# Changing an antibody Fv against a bacterial YCII-related domain-containing protein

The target was a bacterial YCII-related domain-containing protein: MVHFMLEITYTVPLEQIEPIVAEHRAFLQTGYDQGLLLMAGPQNPRIGGIVIARAASLAAIQAFFANDPYQSANVAEYRFVEFNPVKHQPWLEEWVTGNVE

The starting Fv, numbered sequentially along each chain, was: VH: QVQLVESGGGVVRPGRSLRLSCAASGFNLSDAGSNWVRQAPGKGLEWVAYISYYGDVSYYRDSVKGRFTISRDDSKNTLYLQMNSLRTEDTAVYYCARDPEYSKYIKNSYYFKAVWGLGTTVTVSS VL: DIVMTQSPLSLSVTPGEPASISCRSSQSVVRKNGINYLDWYLQKPGHSPQLLIYLASNRASGVPDRFSGSGSGTEYTLKISRVEAEDVGVYYCMQRFTVRLTFGQGTKLEIK

Co-folded model of the target and the binder:
Amino acid sequence: MVHFMLEITYTVPLEQIEPIVAEHRAFLQTGYDQGLLLMAGPQNPRIGGIVIARAASLAAIQAFFANDPYQSANVAEYRFVEFNPVKHQPWLEEWVTGNVE
Amino acid sequence: QVQLVESGGGVVRPGRSLRLSCAASGFNLSDAGSNWVRQAPGKGLEWVAYISYYGDVSYYRDSVKGRFTISRDDSKNTLYLQMNSLRTEDTAVYYCARDPEYSKYIKNSYYFKAVWGLGTTVTVSS
Amino acid sequence: DIVMTQSPLSLSVTPGEPASISCRSSQSVVRKNGINYLDWYLQKPGHSPQLLIYLASNRASGVPDRFSGSGSGTEYTLKISRVEAEDVGVYYCMQRFTVRLTFGQGTKLEIK
Repeated sequence: MVHFMLEITYTVPLEQIEPIVAEHRAFLQTGYDQGLLLMAGPQNPRIGGIVIARAASLAAIQAFFANDPYQSANVAEYRFVEFNPVKHQPWLEEWVTGNVE
Repeated sequence: QVQLVESGGGVVRPGRSLRLSCAASGFNLSDAGSNWVRQAPGKGLEWVAYISYYGDVSYYRDSVKGRFTISRDDSKNTLYLQMNSLRTEDTAVYYCARDPEYSKYIKNSYYFKAVWGLGTTVTVSS
Repeated sequence: DIVMTQSPLSLSVTPGEPASISCRSSQSVVRKNGINYLDWYLQKPGHSPQLLIYLASNRASGVPDRFSGSGSGTEYTLKISRVEAEDVGVYYCMQRFTVRLTFGQGTKLEIK
């Protein structure tokens, strides 16, 4: 399992993001349902969002996020930062060491 | 059991102020953006103001900008519209409406839901 | 602002007959991914607006299947396959491509 921090950065004003938020949040729910996402939220100040994710590879998580309404509408850029979660709270052990189907 | 209930409407003279309230139940207002929409007597629907789900940005139609303020109190789950310097053309039924969102709370399925209140009447006349 | 223009503004229909309402936007309300940010509402006499169709073609929960929506870009259509007495009211198209929502003028549907 490879772990990622996704930095989503809006490339348009918030006025153009707000109408898409519902679709984006529904898309993210499919990621949670598949076991790919741990948490996500808006940045403060609100210039984008952060997602904590895992997948078999960079290509796998990129293919998943290719279907994100923000990406398909071309209103945000994505930076995939791979990291190794060598230190974590004990209650995250299954997330860190587990697998997705 | 999702519900929005407006209050605070009334009859006032031009130049006066009113504050409209919109109490939400069955969901949290912070889950989606919220709008005020108005309808003058015998006229169509007209958007007034918007506040984001996160509460960080608000937008107004040009004719009310600087006079009206949308706000939200998450501890009371209530949306507000502070209306200052009222004019006769502000006479309308005011609805609060939540932005539609996909929801998973019925039948374990995603579906698109829009929620509108019943409206509160504001009359501005001399 | 994106201007929404409905046609016709008034419609008188014999019960059981079809009805069609068109809506045109002054600029495109479809995004690059093909999603149309156009909704249809019905306001029955004495009531608040209720959602019929979202994102151009999807029926809202509880809406009868005689209602259907279609279109893309700048032109959209609401169809009622067989009008019933309960369908009377004013129909509005609304764009939410931007946060600054705009509505069509409304189409009043009556039974003749």

All structures and binding effects were predicted by computation, and none was measured experimentally.

## Step 1: VH Y102G, VH Y110G and VL R31L

The variant with VH Y102G, VH Y110G and VL R31L looked, in prediction, like a far worse binder than the parent sequence. VH Tyr110 had packed against target Gln29 and hydrogen-bonded to target Asp33, and glycine did neither. VL Leu31 kept the arginine's contact with target Ile20 but lost target Ala73, while VH position 102 grazed target Glu23 before and after. The lost contacts probably contributed, and the changes were discarded.

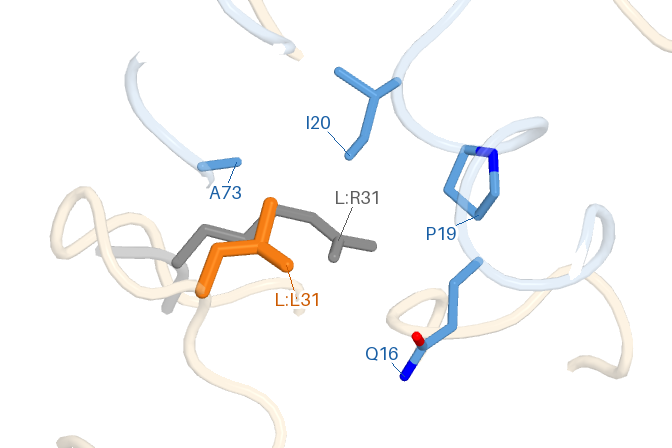
VL R31L, with the old side chain gray, the new one orange, and target Gln16, Pro19, Ile20 and Ala73 blue. Only one of the repeated predictions is pictured each time, with dashes for its possible hydrogen bonds; the text counts only contacts that most of the models share.

## Step 2: VH E101Y, VH Y102H and VL V99M

In the model, VH E101Y, VH Y102H and VL V99M left the Fv much worse at binding. VL Val99 had rested on target Glu15 and Glu18, whereas the longer methionine met target Glu18 and Pro19 in a shifted pose. Neither new VH residue made firm contact, and VH Tyr53 and Tyr59 lost their packing on target Val21 and Glu15, respectively. The parent sequence was kept.

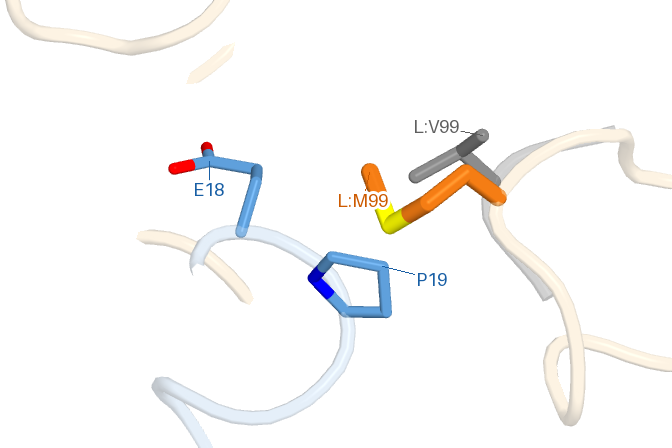
VL V99M beside target Glu18 and Pro19, with the old binder laid onto the new pose.

## Step 3: VH D56E, VL Y37G and VL R100Q

With VH D56E, VL Y37G and VL R100Q, affinity was estimated to be far below that of the parent sequence. VH Asp56 had formed a salt bridge with target Arg46, VL Arg100 had paired with target Glu15, and VL Tyr37 had lain against target Glu23. Disturbed charge pairing was a plausible cause, but the variant could not be placed reliably on the target. It was dropped.

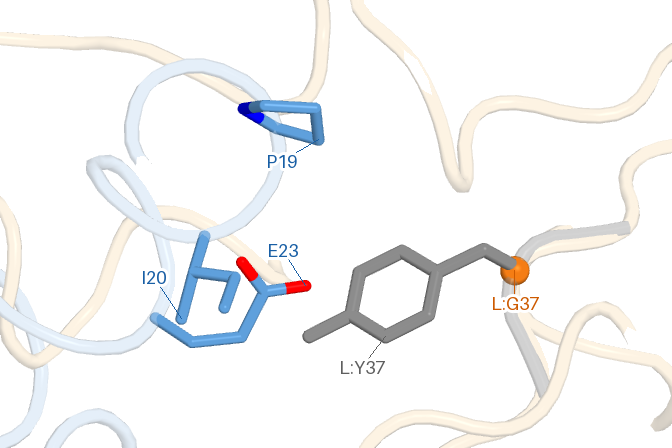
VL Y37G near target Pro19, Ile20 and Glu23, with the variant laid onto the earlier pose.

## Step 4: VH S52H, VL Y37N and VL F97I

The variant combining VH S52H, VL Y37N and VL F97I was predicted to be a much poorer binder and was set aside. Besides replacing VL Tyr37, it altered VH Ser52, which had skirted target Glu18 and Arg46, and VL Phe97, which had brushed target Pro19. Histidine may have crowded the serine's site, but no dependable pose was available to show this.

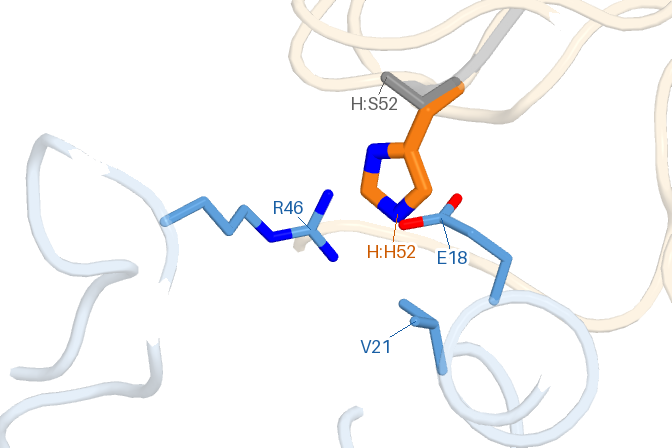
VH S52H near target Glu18, Val21 and Arg46, with the variant superimposed on the earlier pose.

## Step 5: VH Y50N

In the model, VH Y50N appeared to leave the Fv about as good at binding as before. The tyrosine had packed against target Glu18 and hydrogen-bonded to it, while the shorter asparagine made no lasting contact. VH Tyr59 took over both roles, which may have offset the loss, although VH Val57 left target Leu14. The parent sequence retained VH Tyr50.

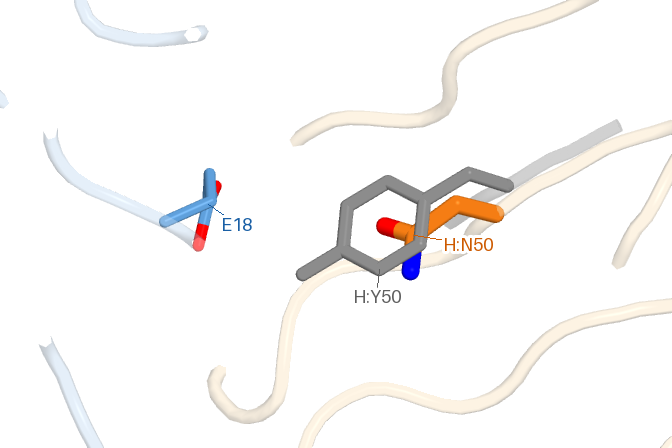
VH Y50N beside target Glu18.

## Step 6: VH D56G, VH V57A and VL T98V

Estimated affinity with VH D56G, VH V57A and VL T98V was far lower than that of the parent sequence. The changes removed the carboxylate paired with target Arg46 and shortened the valine resting on target Leu14; VL Thr98 had only grazed target Pro19. The VH losses offered a likely explanation, though the new pose was uncertain. Nothing was carried forward.

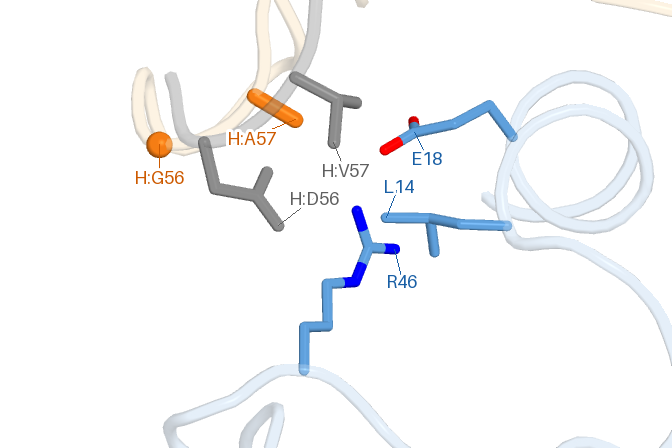
VH V57A and D56G with target Leu14, Glu18 and Arg46.

## Step 7: VH V57W, VL R96D and VL V99M

The variant carrying VH V57W, VL R96D and VL V99M looked like a far weaker binder in the model. Larger side chains replaced VH Val57 on target Leu14 and VL Val99 on target Glu15 and Glu18. VL Arg96, lightly touching target Pro19, became an acid near an already acidic helix. Crowding or repulsion was possible, but no reliable pose emerged, and the parent sequence stood.

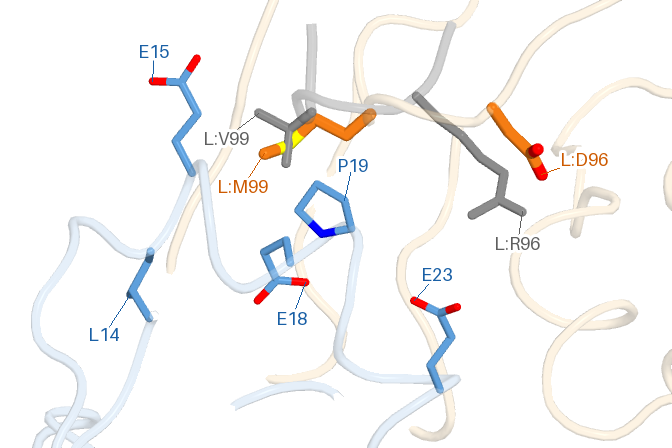
VL V99M and R96D with target Leu14, Glu15, Glu18, Pro19 and Glu23.

## Step 8: VH Y102V, VH I106V and VL N33D

As modelled, VH Y102V, VH I106V and VL N33D left the Fv better at binding. VL Asn33 had packed against and hydrogen-bonded to target Ser72; aspartate lost that bond but extended the packing to target Ala73. VH Val102 still grazed target Glu23, and VH Val106 just reached target Ala26. Elsewhere, VL Tyr37 settled against target Ile20 and VL Phe97 against target Gln16. Broader VL packing may have explained the gain, though no change was isolated. All three entered the parent sequence.

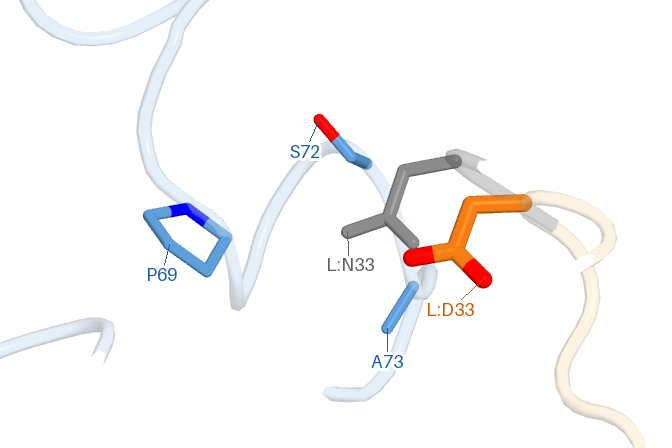
VL N33D beside target Pro69, Ser72 and Ala73.

## Step 9: VH E101R, VH Y105W and VL F97P

The affinity of the variant with VH E101R, VH Y105W and VL F97P was estimated to be lower than that of the parent sequence. VH Arg101 gained packing on target Ala22. VH Trp105 lay against target Phe27 and Asn67, but lacked the tyrosine's contacts with target Ala26 and Thr30 and its hydrogen bond to the Asn67 backbone. VL Pro97 gave up target Gln16, and VL Arg31 left target Ile20 and Ala73. These losses seemed to dominate, and the variant was discarded.

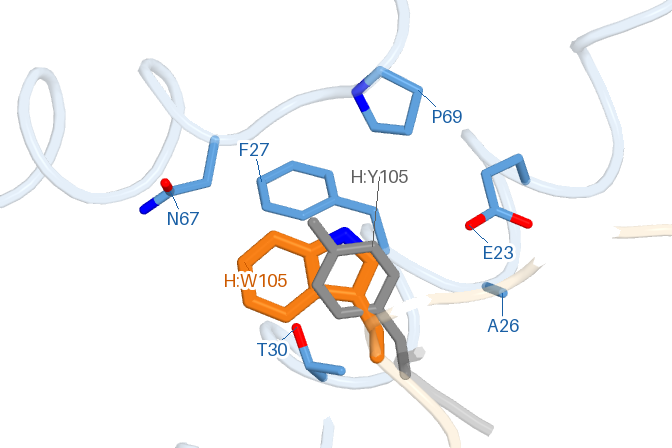
VH Y105W among target Ala26, Phe27, Thr30 and Asn67.

## Step 10: VH E101V

The VH E101V variant was predicted to be a better binder than the parent sequence. Glutamate had only skimmed target Ala22 and Glu23, whereas valine packed against that alanine. VL Arg31 also traded a hydrogen bond to the target Gln16 backbone for a salt bridge with target Glu23. A compact nonpolar group probably suited the alanine while removing repulsion from the neighbouring acid. Tyrosine and arginine had also removed the negative charge, but were bulkier and came with other changes. Valine was carried forward.

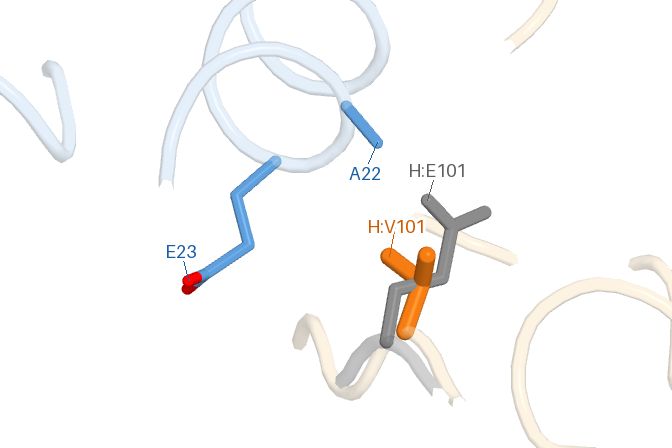
VH E101V beside target Ala22 and Glu23.

## Step 11: VL Y37R

In the model, VL Y37R appeared to make the Fv neither better nor worse at binding. The tyrosine now touched target Pro19, Ile20 and Glu23 only lightly, and arginine was similarly loose against target Ile20 and Ala73. VL Arg31 exchanged target Ile20 and Glu23 for target Gln16 and Val75, perhaps an even trade. The tyrosine was kept.

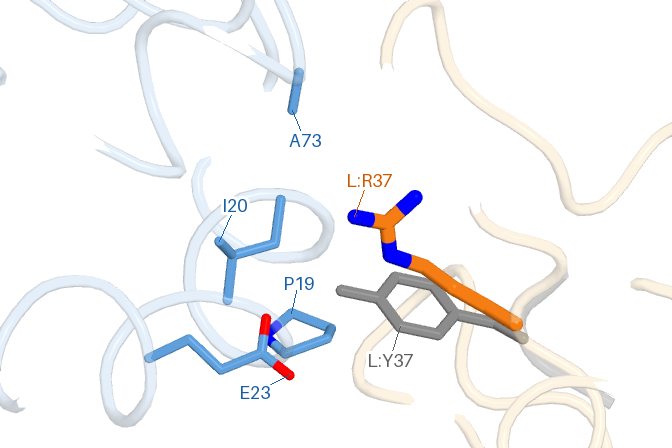
VL Y37R with target Pro19, Ile20, Glu23 and Ala73.

## Step 12: VH S34T, VH Y53A and VH S103H

With VH S34T, Y53A and S103H, estimated affinity rose above that of the parent sequence. The changed residues' own contacts did not explain this: VH Ala53 lost the tyrosine's packing on target Val21 and Arg25, VH His103 lost the serine's on target Glu23, and VH position 34 remained without steady contact. However, VH Tyr54 took up target Val21 and Arg25, and VH Ser52 hydrogen-bonded to target Glu18. Removing a ring may have made room for its neighbours, but the gain belonged to the set, which became part of the parent sequence.

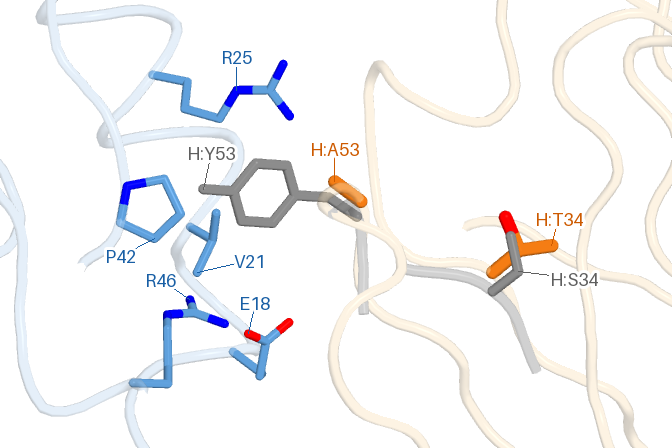
VH Y53A and S34T with target Glu18, Val21, Arg25, Pro42 and Arg46.

## Step 13: VH Y54H, VL Y37R and VL T98V

The variant with VH Y54H, VL Y37R and VL T98V looked like a much worse binder in the prediction and was dropped. VH Tyr54 had spanned target Val21, Arg25, Pro42 and Arg46, but the smaller histidine held only the proline. VH Ser52 lost its bond to target Glu18, VL position 37 loosened from target Ile20, and VL position 98 kept its faint contacts. Because VL Y37R had been roughly neutral in an earlier parent sequence, VH Y54H was the leading suspect.

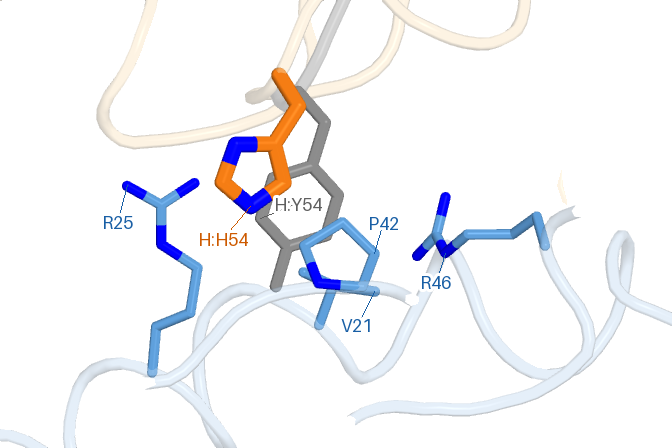
VH Y54H among target Val21, Arg25, Pro42 and Arg46.

## Step 14: VH A53G, VH V57I and VH Y59E

As modelled, VH A53G, V57I and Y59E left the Fv far worse at binding. VH Tyr59 had lain against target Glu15, whereas glutamate made no stable contact, plausibly because like charges repel. VH Ile57 kept target Leu14, but it and VH Gly53 lost touch with target Glu18, and the hydrogen bond from VH Ser52 disappeared. The parent sequence was unchanged.

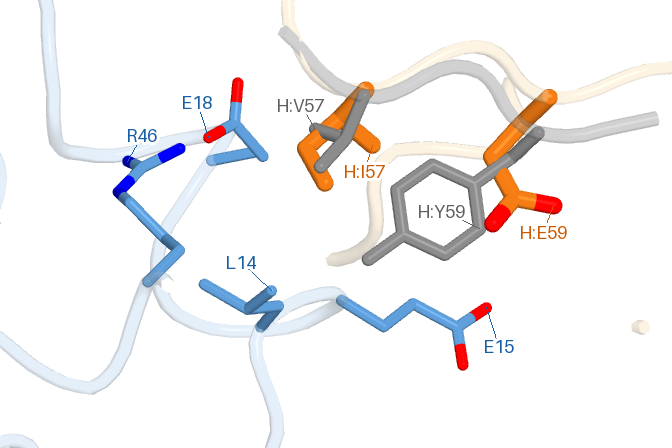
VH V57I and Y59E with target Leu14, Glu15, Glu18 and Arg46.

## Step 15: VL F97N

The VL F97N variant's affinity was estimated to be lower than that of the parent sequence. Phenylalanine had packed against target Gln16, while the small, polar asparagine merely brushed target Pro19. VL Arg31 lost target Ile20 and Ala73, as it had in the variant containing VL Pro97, suggesting that the ring also helped position it. Phenylalanine was retained.

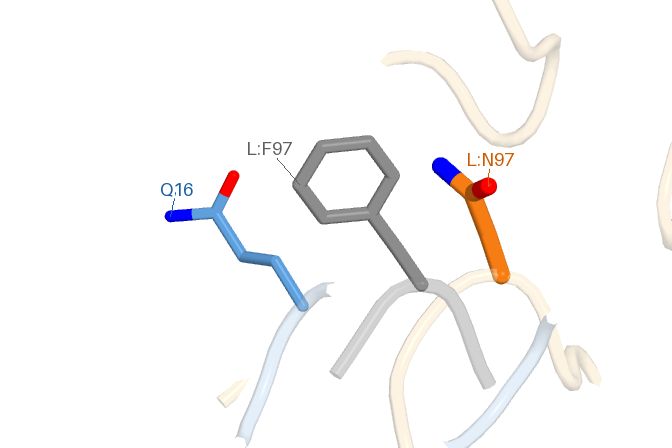
VL F97N beside target Gln16.

## The final design and what the predictions favored

The best design came from step 12 and was predicted to bind far better than the starting Fv. It carried VH S34T, Y53A, E101V, Y102V, S103H and I106V, together with VL N33D.

Its sequence was: VH: QVQLVESGGGVVRPGRSLRLSCAASGFNLSDAGTNWVRQAPGKGLEWVAYISAYGDVSYYRDSVKGRFTISRDDSKNTLYLQMNSLRTEDTAVYYCARDPVVHKYVKNSYYFKAVWGLGTTVTVSS VL: DIVMTQSPLSLSVTPGEPASISCRSSQSVVRKDGINYLDWYLQKPGHSPQLLIYLASNRASGVPDRFSGSGSGTEYTLKISRVEAEDVGVYYCMQRFTVRLTFGQGTKLEIK

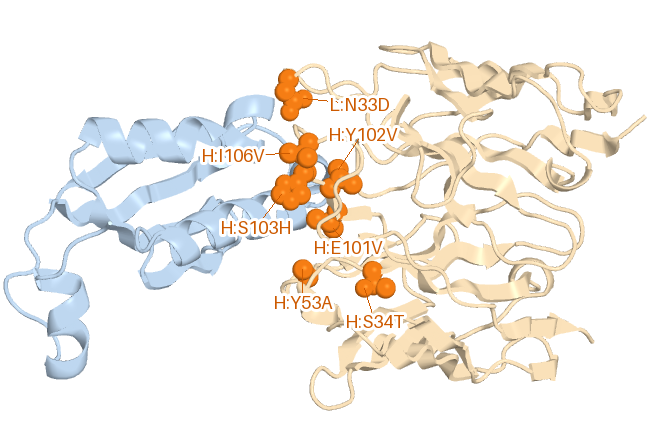
The final complex, with the target pale blue, the binder pale orange and side chains differing from the start as orange spheres.

The predictions favored close packing along the target's largely helical stretch from Leu14 to Ala26. Valines suited VH position 101 against target Ala22 and Glu23, VH position 57 against target Leu14, and VL position 99 against target Glu15 and Glu18. Aromatic rings suited VH position 54 across target Val21, Arg25, Pro42 and Arg46, VH position 59 on target Glu15, and VL position 97 on target Gln16.

Polar groups completed the modelled interface. VH Asp56 paired with target Arg46, and VH Tyr50 and Ser52 hydrogen-bonded to target Glu18. VH Lys104, VH Tyr105 and VL Asp33 bonded to target Ser72, while VL Arg31 reached across target Ile20 and Ala73.

The predictions disfavored acids facing target Glu15 or Glu23, bulkier replacements for the interface valines, and loss of the VH Tyr54 or VL Phe97 side chain. VH position 50 and VL position 37 each tolerated a substitution. Among these preferences, only valine at VH position 101 and phenylalanine at VL position 97 rested on single changes; the others were inferred from combinations and modelled contacts.